The starting design was a 64-residue minibinder against a YkgJ family cysteine cluster protein from Entomospira.

Target: MKKFYDQGLHFHCTQCSQCCRGDSGYVFLSKEDIDRITAHLQMSQEDFLTQHARTVAHGNALRISLLEVAESDGQMRCEFWKDGCSIYSARPSQCRTYPFWSSILASQANWNLEAEHCPGINLTDAKLYHKDEIENLLANHPEERLIQIKP

Starting binder: QPTEAELDREEFLRLFRRLREFAREQERSRGRRGRYSRAEKPVFLRVTKLYFKLQEEEEEEEQQ

Folding the sequences together gives this model.
């Protein structure tokens, strides 16, 4: 099946922080994400979960998300954003694979809408991600790798 | 006599139900910023420990 990205897509993270701030949202975690973050922060998994995570009901399961902080203007920010992402090198897979998510890549229209919010999408002189790279990134952010605590 | 795994699964299911109710109550209170309350935190930690323990045991059984 032909995809709108058959010729590739340009992207470069400008670290503008727009994905870390604004409307309330979730950053869902895999076990691998927790391992990476805790190694970076040099803390135990128990301490990390206590201080930096919460459960979120999602369908018949519970997911684990990072925390967010309300700013005085009503905007929300990721707890780890303090004039930039303080854990950038250890970012969760959700953040590391952005914008190459199935929802964003579902159509040219979805990609164009995302470009209105991220200055790195379609940026002139940015790296061209070829179709095979894009599809590899899609495979590295599957919902089944997220922690989904079920009965 | 029940096995350790059967007891862990029973405890997991009991605490999972409590944790899901906490999560739904948090959503109803309009707060997504929620830090765990004193009542929620120990349940969250125990549920995650049991979840990972039970998952690890299932993986070991599949390799045998």
């Amino acid at each position: 099946m032909k995809k709108f990205y058959d010729q590739g897509l340009h992207f470069h993270c400008t670290q503008c922080s727009q994905c870390c701030r604004g409307d309330s949202g979730y950053v869902f975690l895999s076990k691998e994400d927790i391992d990476r973050i805790t190694a970076h922060l040099q803390m135990s998994q128990e301490d990390f979960l206590t201080q930096h995570a919460r459960t979120v009901a999602h369908g018949n399961a519970l997911r684990i998300s990072l925390l967010e902080v309300a700013e005085s203007d009503g905007q929300m920010r990721c707890e780890f954003w303090k004039d930039g992402c303080s854990i950038y090198s250890a970012r969760p897979s959700q953040c590391r694979t952005y914008p190459f998510w199935s929802s964003i890549l579902a159509s040219q229209a979805n990609w164009n809408l995302e470009a209105e919010h991220c200055p790195g999408i379609n940026l002139t002189d940015a790296k061209l991600y070829h179709k095979d790279e894009i599809e590899n990134l899609l495979a590295n952010h599957p919902e089944e790798r997220l922690i989904q605590i079920k009965p | 006599q029940p096995t350790e795994a059967e007891l862990d699964r029973e405890e997991f299911l009991r605490l999972f139900r409590r944790l899901r109710e906490f999560a739904r109550e948090q959503e109803r209170s309009r707060g997504r910023r929620g830090r765990y309350s004193r009542a929620e935190k120990p349940v969250f930690l125990r549920v995650t420990k049991l979840y990972f323990k039970l998952q690890e045991e299932e993986e070991e059984e599949e390799q045998q």

The binder met the target with two helices and their connecting loop. Helix 1 lay against target T55, L62 and the C-terminal tail, I149 to P151. The loop ran past the target strand bearing R54 and T55, and helix 2 covered the target helix around L49 and reached I147 to I149. Every structure and outcome here came from computation, with nothing measured experimentally.

## Trial 1: R32→M + F52→Y

Binder R32, in the loop, hydrogen-bonded to target Y26 and, through its backbone, to R54. Binder F52, on helix 2, rested against target K31, Q45 and I147. Basically, R32→M + F52→Y left predicted binding about where it was, and the starting design remained the current lead. The methionine found no steady partner and the tyrosine only grazed target K31 and I147, suggesting that the original contacts contributed little at this stage.

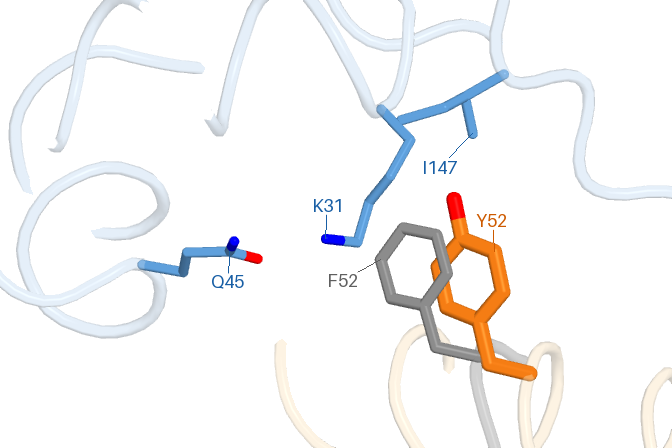
F52→Y beside target K31, Q45 and I147, with the old side chain gray, the new one orange and target residues blue. Throughout, dashed lines are the polar contacts of just the one model drawn; the text goes by what most predictions agree on, which may be fewer bonds.

## Trial 2: A23→S + K41→M

Binder A23, on helix 1, skimmed target T55, A57 and L62, while binder K41, on helix 2, leaned on target T50. When A23→S + K41→M was made, predicted binding went up sharply, and the variant became the current lead. The serine hydrogen-bonded to both the backbone and side chain of target T55, and the methionine kept the T50 contact. A small hydroxyl probably suited this polar spot, though neither mutation was tested alone.

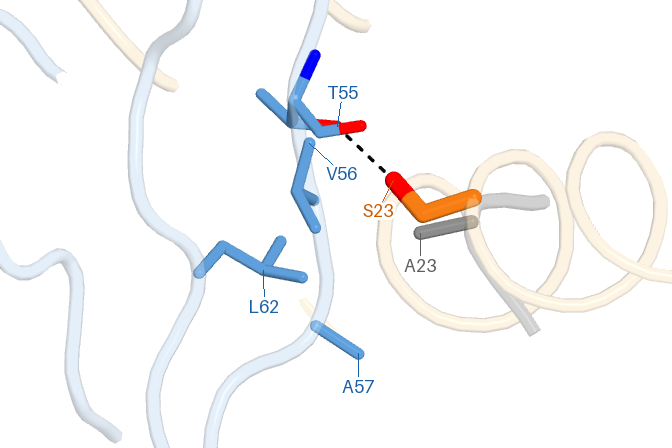
A23→S near target T55, V56, A57 and L62.

## Trial 3: L13→E

Binder L13, on helix 1, touched the target's last residue, P151. The modelled interaction between the target and the L13→E variant was essentially unaffected, so the mutation was not kept. Glutamate made no lasting contact, which suggested that this edge of the interface was dispensable.

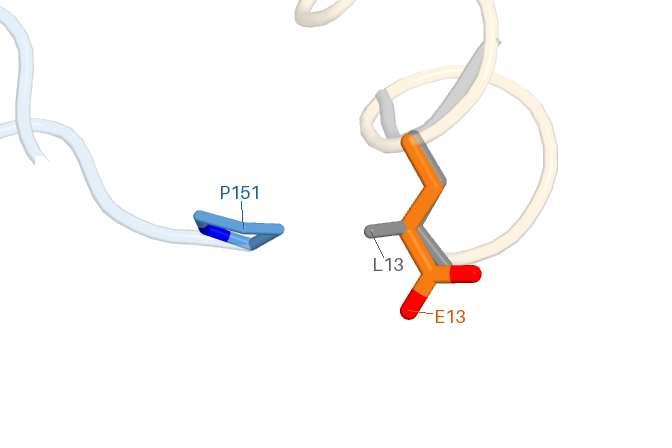
L13→E next to target P151.

## Trial 4: R33→G + T48→V + Y51→F

Binder R33, in the loop, sat near the like charge of target R54. On helix 2, binder T48 touched target L49, and binder Y51 met target I149 and hydrogen-bonded to the Q148 backbone. Carrying R33→G + T48→V + Y51→F, the binder was improved in predicted binding and became the current lead. Valine stayed against target L49, phenylalanine lay on Q148 and I149, and glycine brushed L67 and E68. Less charge repulsion and more hydrophobic packing may both have helped, but their shares could not be separated.

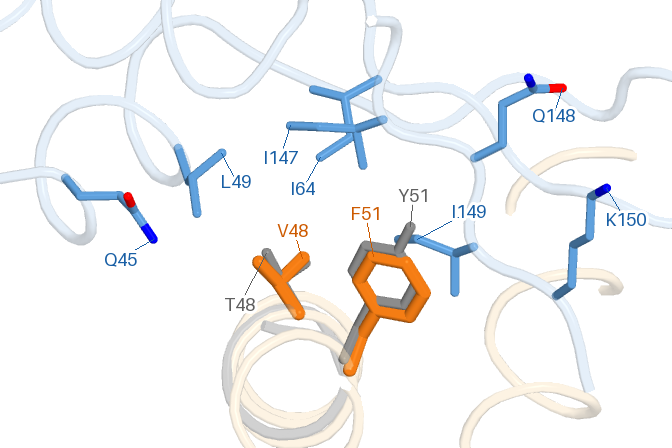
Y51→F and T48→V among target L49, I64, Q148 and I149.

## Trial 5: L19→I + Y36→Q + F52→D

Binder L19, on helix 1, contacted target T55 and L62. The loop's Y36 lay on target R54 and hydrogen-bonded to T55, and binder F52 touched target K31 and I147. For the L19→I + Y36→Q + F52→D variant, the interface was predicted to bind far worse, and the current lead stood. The binder could not be placed reliably. Altered shape at 19, the lost ring at 36 or the new charge at 52 could each have been responsible.

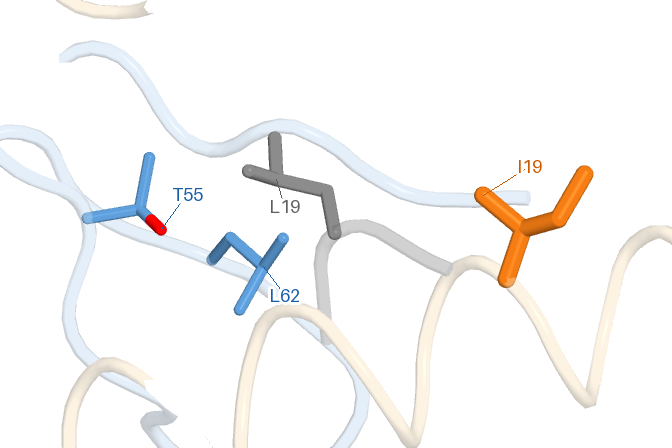
L19→I laid onto the earlier design's pose, near target T55 and L62.

## Trial 6: R9→Q

Binder R9, early in helix 1, had no stable contact with the target. R9→Q pushed computed binding neither up nor down to any real extent and was left out. Glutamine found no partner either, consistent with a position outside the interface.

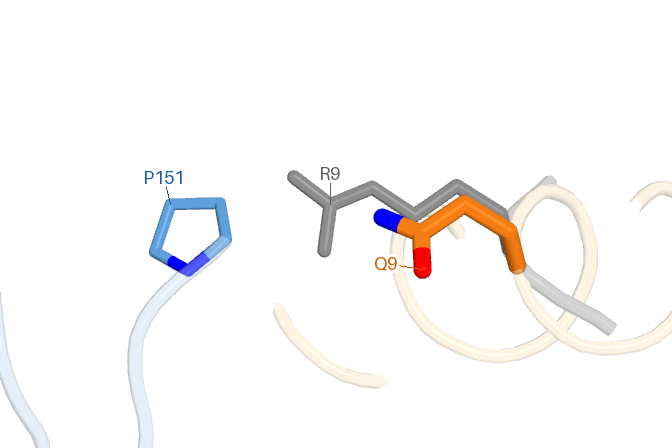
R9→Q shown with target P151.

## Trial 7: F12→V

Binder F12, on helix 1, lay across target I149, K150 and P151. With F12→V in place, predicted binding fell steeply, and the mutation was discarded. No trustworthy arrangement of the complex emerged. Valine was probably too short to cover the target's tail, and its branching also tends to suit helices poorly.

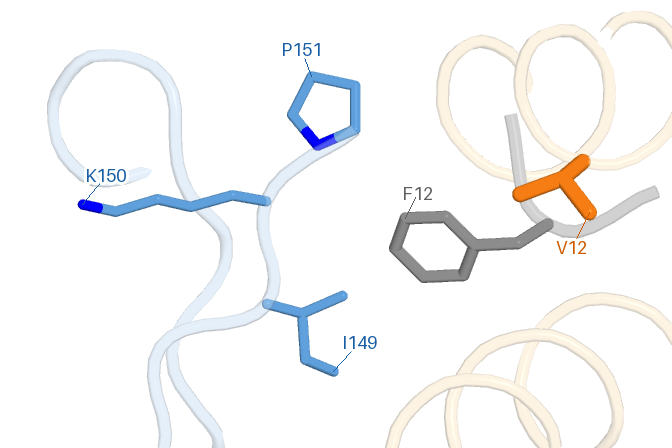
F12→V by target I149, K150 and P151.

## Trial 8: F12→Y + F16→K + F52→Y

Binder F12 and F16 shared the target's tail, with F16 also reaching target L62, while binder F52 met target K31 and I147. The predicted interaction with the F12→Y + F16→K + F52→Y variant suffered, so the current lead held. Binder Y12 retained only target I149, and the lysine hydrogen-bonded to the tail's backbone but lost L62. Binder Y52 kept its partners, while F51 shifted from target Q148 and I149 to I147. Poorer packing around the tail was a plausible cause, though no one mutation could be blamed.

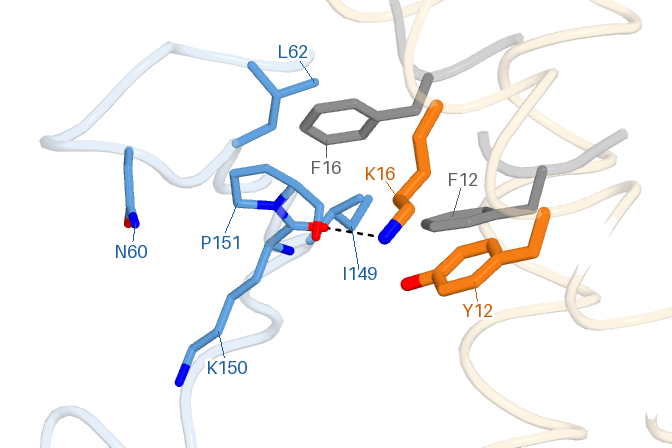
F16→K and F12→Y with target L62 and I149 to P151.

## Trial 9: R20→Y + F44→R + L45→A

Binder R20, on helix 1, touched target L62. On helix 2, binder F44 nestled among target L49, A53, R54 and T55, and binder L45 met target E46 and L49. Carrying R20→Y + F44→R + L45→A, the binder was severely impaired in predicted binding and was dropped. The tyrosine gained contacts around target N60, but the arginine lost L49 while bonding to the A53 backbone, and the alanine hardly reached the target. The new contacts apparently could not replace hydrophobic packing around target L49.

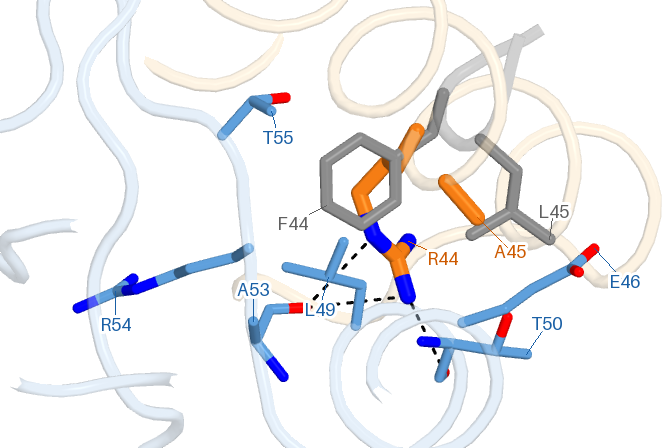
F44→R and L45→A facing target E46, L49 and A53 to T55.

## Trial 10: R9→W + R35→K

Binder R9 had no regular partner, whereas R35, in the loop, lay against target Q51 and hydrogen-bonded to its backbone. For the R9→W + R35→K variant, modelled binding was much worse, and neither mutation was kept. The binder's position was too uncertain for contacts to explain why. Position 9 had accepted glutamine, but that did not rule out the bulkier tryptophan as the cause.

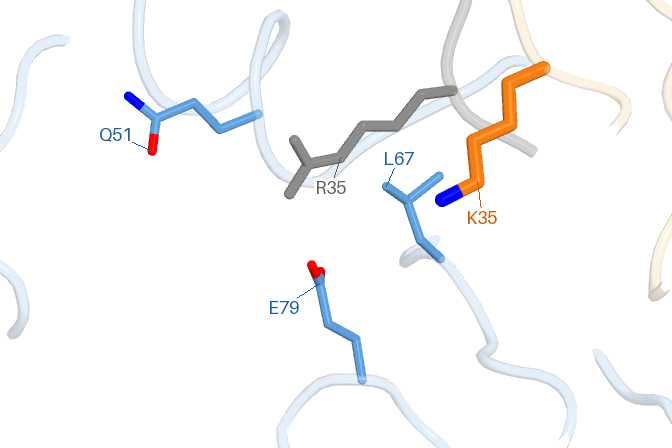
R35→K laid onto the earlier design's pose, near target Q51, L67 and E79.

## Trial 11: V48→D + F51→R

Binder V48 rested on target L49, and binder F51 on target Q148 and I149. Basically, V48→D + F51→R pushed predicted binding far downward, leaving the current lead in place. There was no dependable bound structure to inspect. Both mutations put charges on the hydrophobic face of helix 2, where shedding their surrounding water would probably be costly.

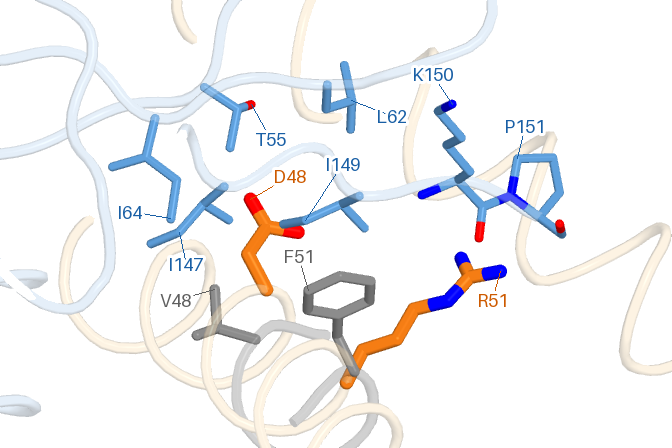
F51→R and V48→D laid onto the earlier design's pose, near target I64, I147 and I149.

## Trial 12: Y36→N

Binder Y36 lay along target R54 and hydrogen-bonded to the backbone and side chain of T55. The computed interaction between the target and the Y36→N variant weakened, so tyrosine stayed. Asparagine made the same kinds of contact, although elsewhere binder S23 lost its bond to the target T55 backbone and binder F44 lost target A53. The ring's bulk may have mattered, but the contacts gave no clear explanation.

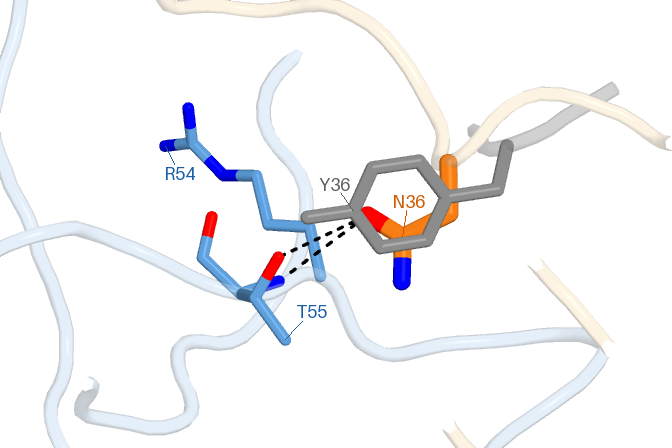
Y36→N beside target R54 and T55.

## Trial 13: Q26→L

Binder Q26, late in helix 1, by now made only glancing contact with target R54. Carrying Q26→L, the binder was predicted to bind better than the current lead and replaced it. Leucine settled against target R54, probably using the nonpolar stretch of that side chain. The loop may also have seated better: the backbone of binder G31 bonded to target R54, and binder R32 gained a salt bridge to target E68 and contact with M76, although some contacts elsewhere lapsed.

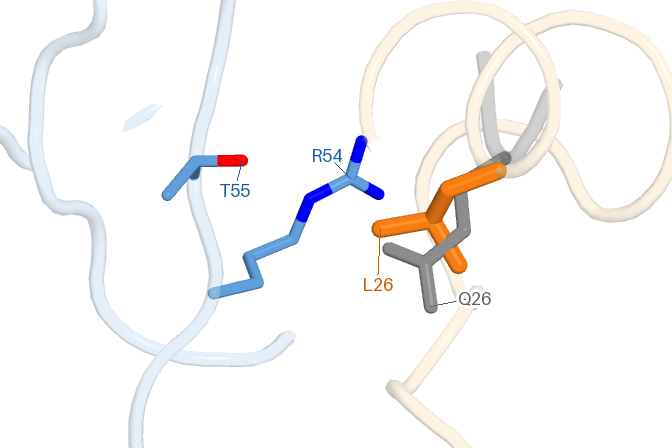
Q26→L near target R54 and T55.

## Trial 14: F16→R

Binder F16 spanned target L62 and I149 to P151. When F16→R was made, expected binding stayed roughly put, and phenylalanine was retained. Arginine still lay along the tail and added hydrogen bonds to the backbones of target N60 and I149. Its long chain and polar tip seemingly made up for the ring.

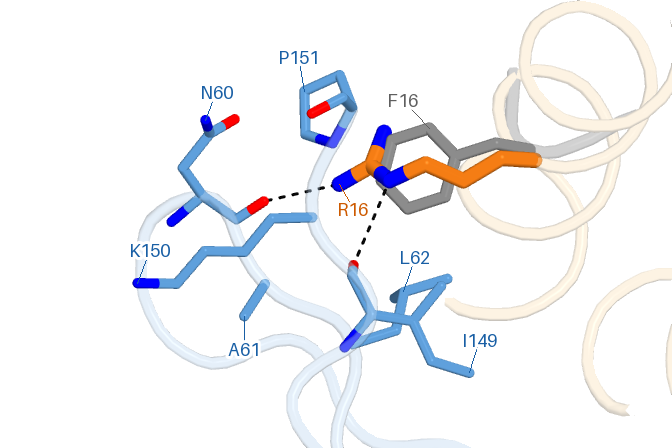
F16→R among target N60, L62 and I149 to P151.

## Trial 15: L19→Y

Binder L19 sat against target L62. For the L19→Y variant, the interface was predicted to bind far worse, and leucine stayed. The binder had no convincing placement on the target. Tyrosine may have been too large for a site fitted to leucine, and a strict shape requirement would also agree with the isoleucine variant in trial 5.

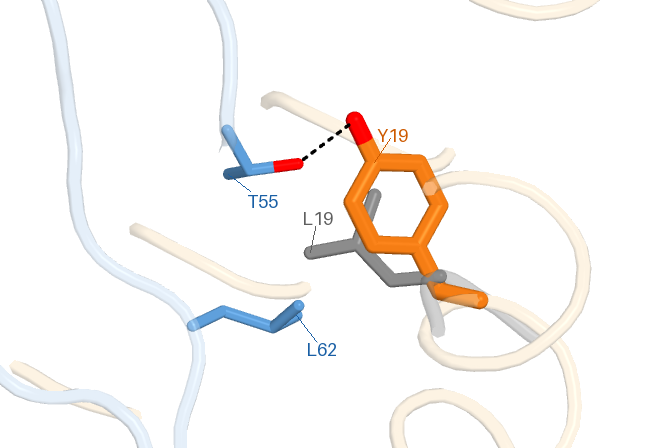
L19→Y next to target T55 and L62.

## Trial 16: F44→Q

Binder F44 was surrounded by target L49, A53, R54, T55 and I64. F44→Q drove predicted binding sharply downward and was not adopted. Glutamine hydrogen-bonded to the backbones of target L49 and T55 but gave up packing against L49, A53 and I64, and the binder loop lost its backbone bonds to target R54. This single mutation suggested that F44 was a hydrophobic anchor that hydrogen bonds could not replace.

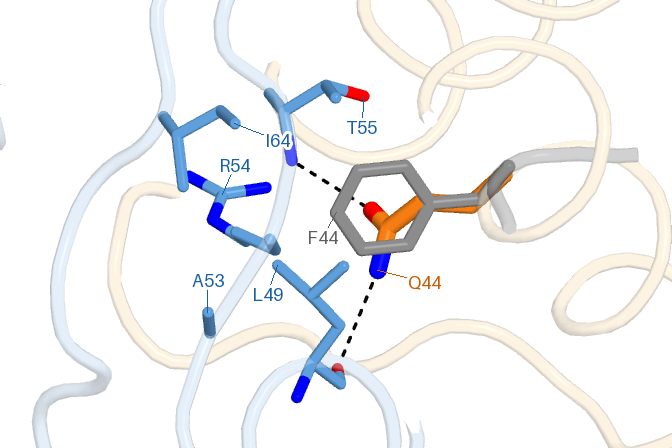
F44→Q amid target L49, A53, R54, T55 and I64.

## Trial 17: R35→L + F44→D + F51→A

Binder R35 now touched target L67 and formed a salt bridge with E79. Binder F44 occupied the patch around target L49 and I64, and binder F51 covered target Q148 and I149. The modelled interaction with the R35→L + F44→D + F51→A variant suffered heavily, and the current lead remained. The binder took a different pose, with the leucine grazing target A70, the aspartate's backbone bonding to T55 and the alanine touching I147. Losing both rings probably undid the original seating, though the lost salt bridge may have contributed.

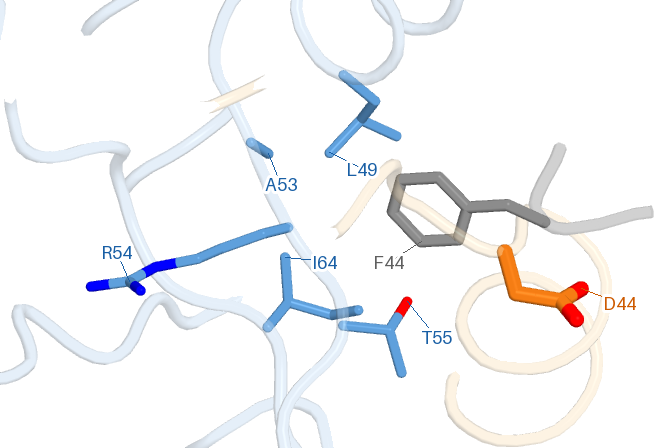
F44→D with target L49, A53, R54, T55 and I64.

## Trial 18: L13→Q + F52→L

Binder L13 contacted target P151, and binder F52 met target K31, Q45 and I147. Carrying L13→Q + F52→L, the binder was about unchanged in predicted binding, so neither mutation was carried forward. Glutamine still reached target P151, and leucine kept K31 and I147. As in trials 1 and 3, both positions appeared tolerant.

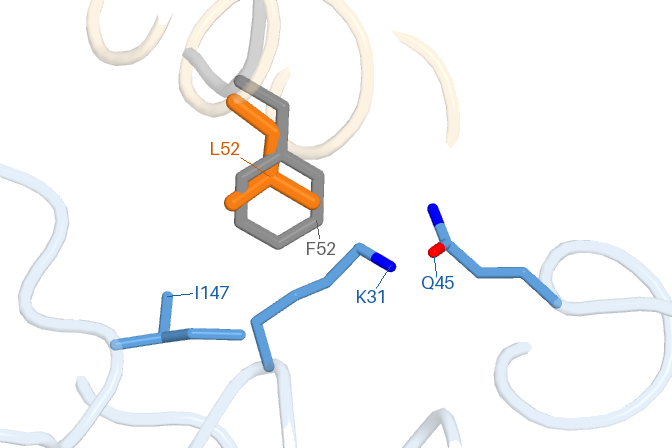
F52→L beside target K31, Q45 and I147.

## The best design and what the target favored

The best design came from trial 13 and was predicted to bind far better than the start, with a confidently modelled interface. It carried A23→S + Q26→L + R33→G + K41→M + T48→V + Y51→F.

Final binder: QPTEAELDREEFLRLFRRLREFSRELERSRGRGGRYSRAEMPVFLRVVKLFFKLQEEEEEEEQQ

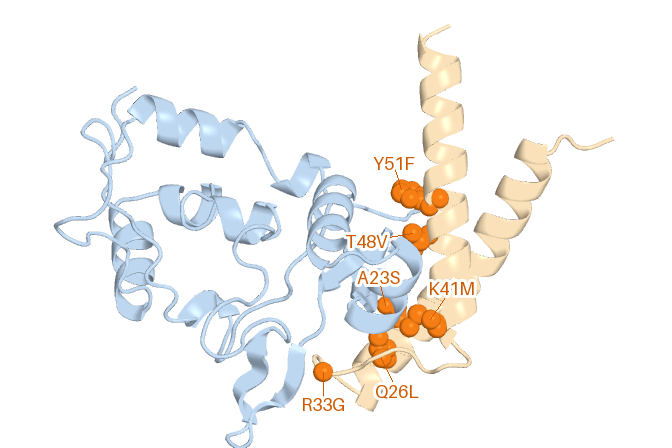
The whole final complex, with the target pale blue, the binder pale orange and side chains that differ from the start as orange spheres.

The predictions favored a hydrophobic binder face, with F44 on the patch around target L49 and I64, F12 on the target's tail, L19 against target L62, and L26 and Y36 along target R54 and T55. On evidence from combined mutations only, they also favored a small hydroxyl at binder position 23 to bond with target T55, nonpolar side chains at 41, 48 and 51, and no positive charge at 33 beside target R54. Binder positions 13 and 52 allowed some variety, and 16 accepted arginine. The changes to avoid, by these predictions, were polar or charged residues at 44, charging 48 and 51 together, smaller side chains at 12 or 36, and a bulkier one at 19.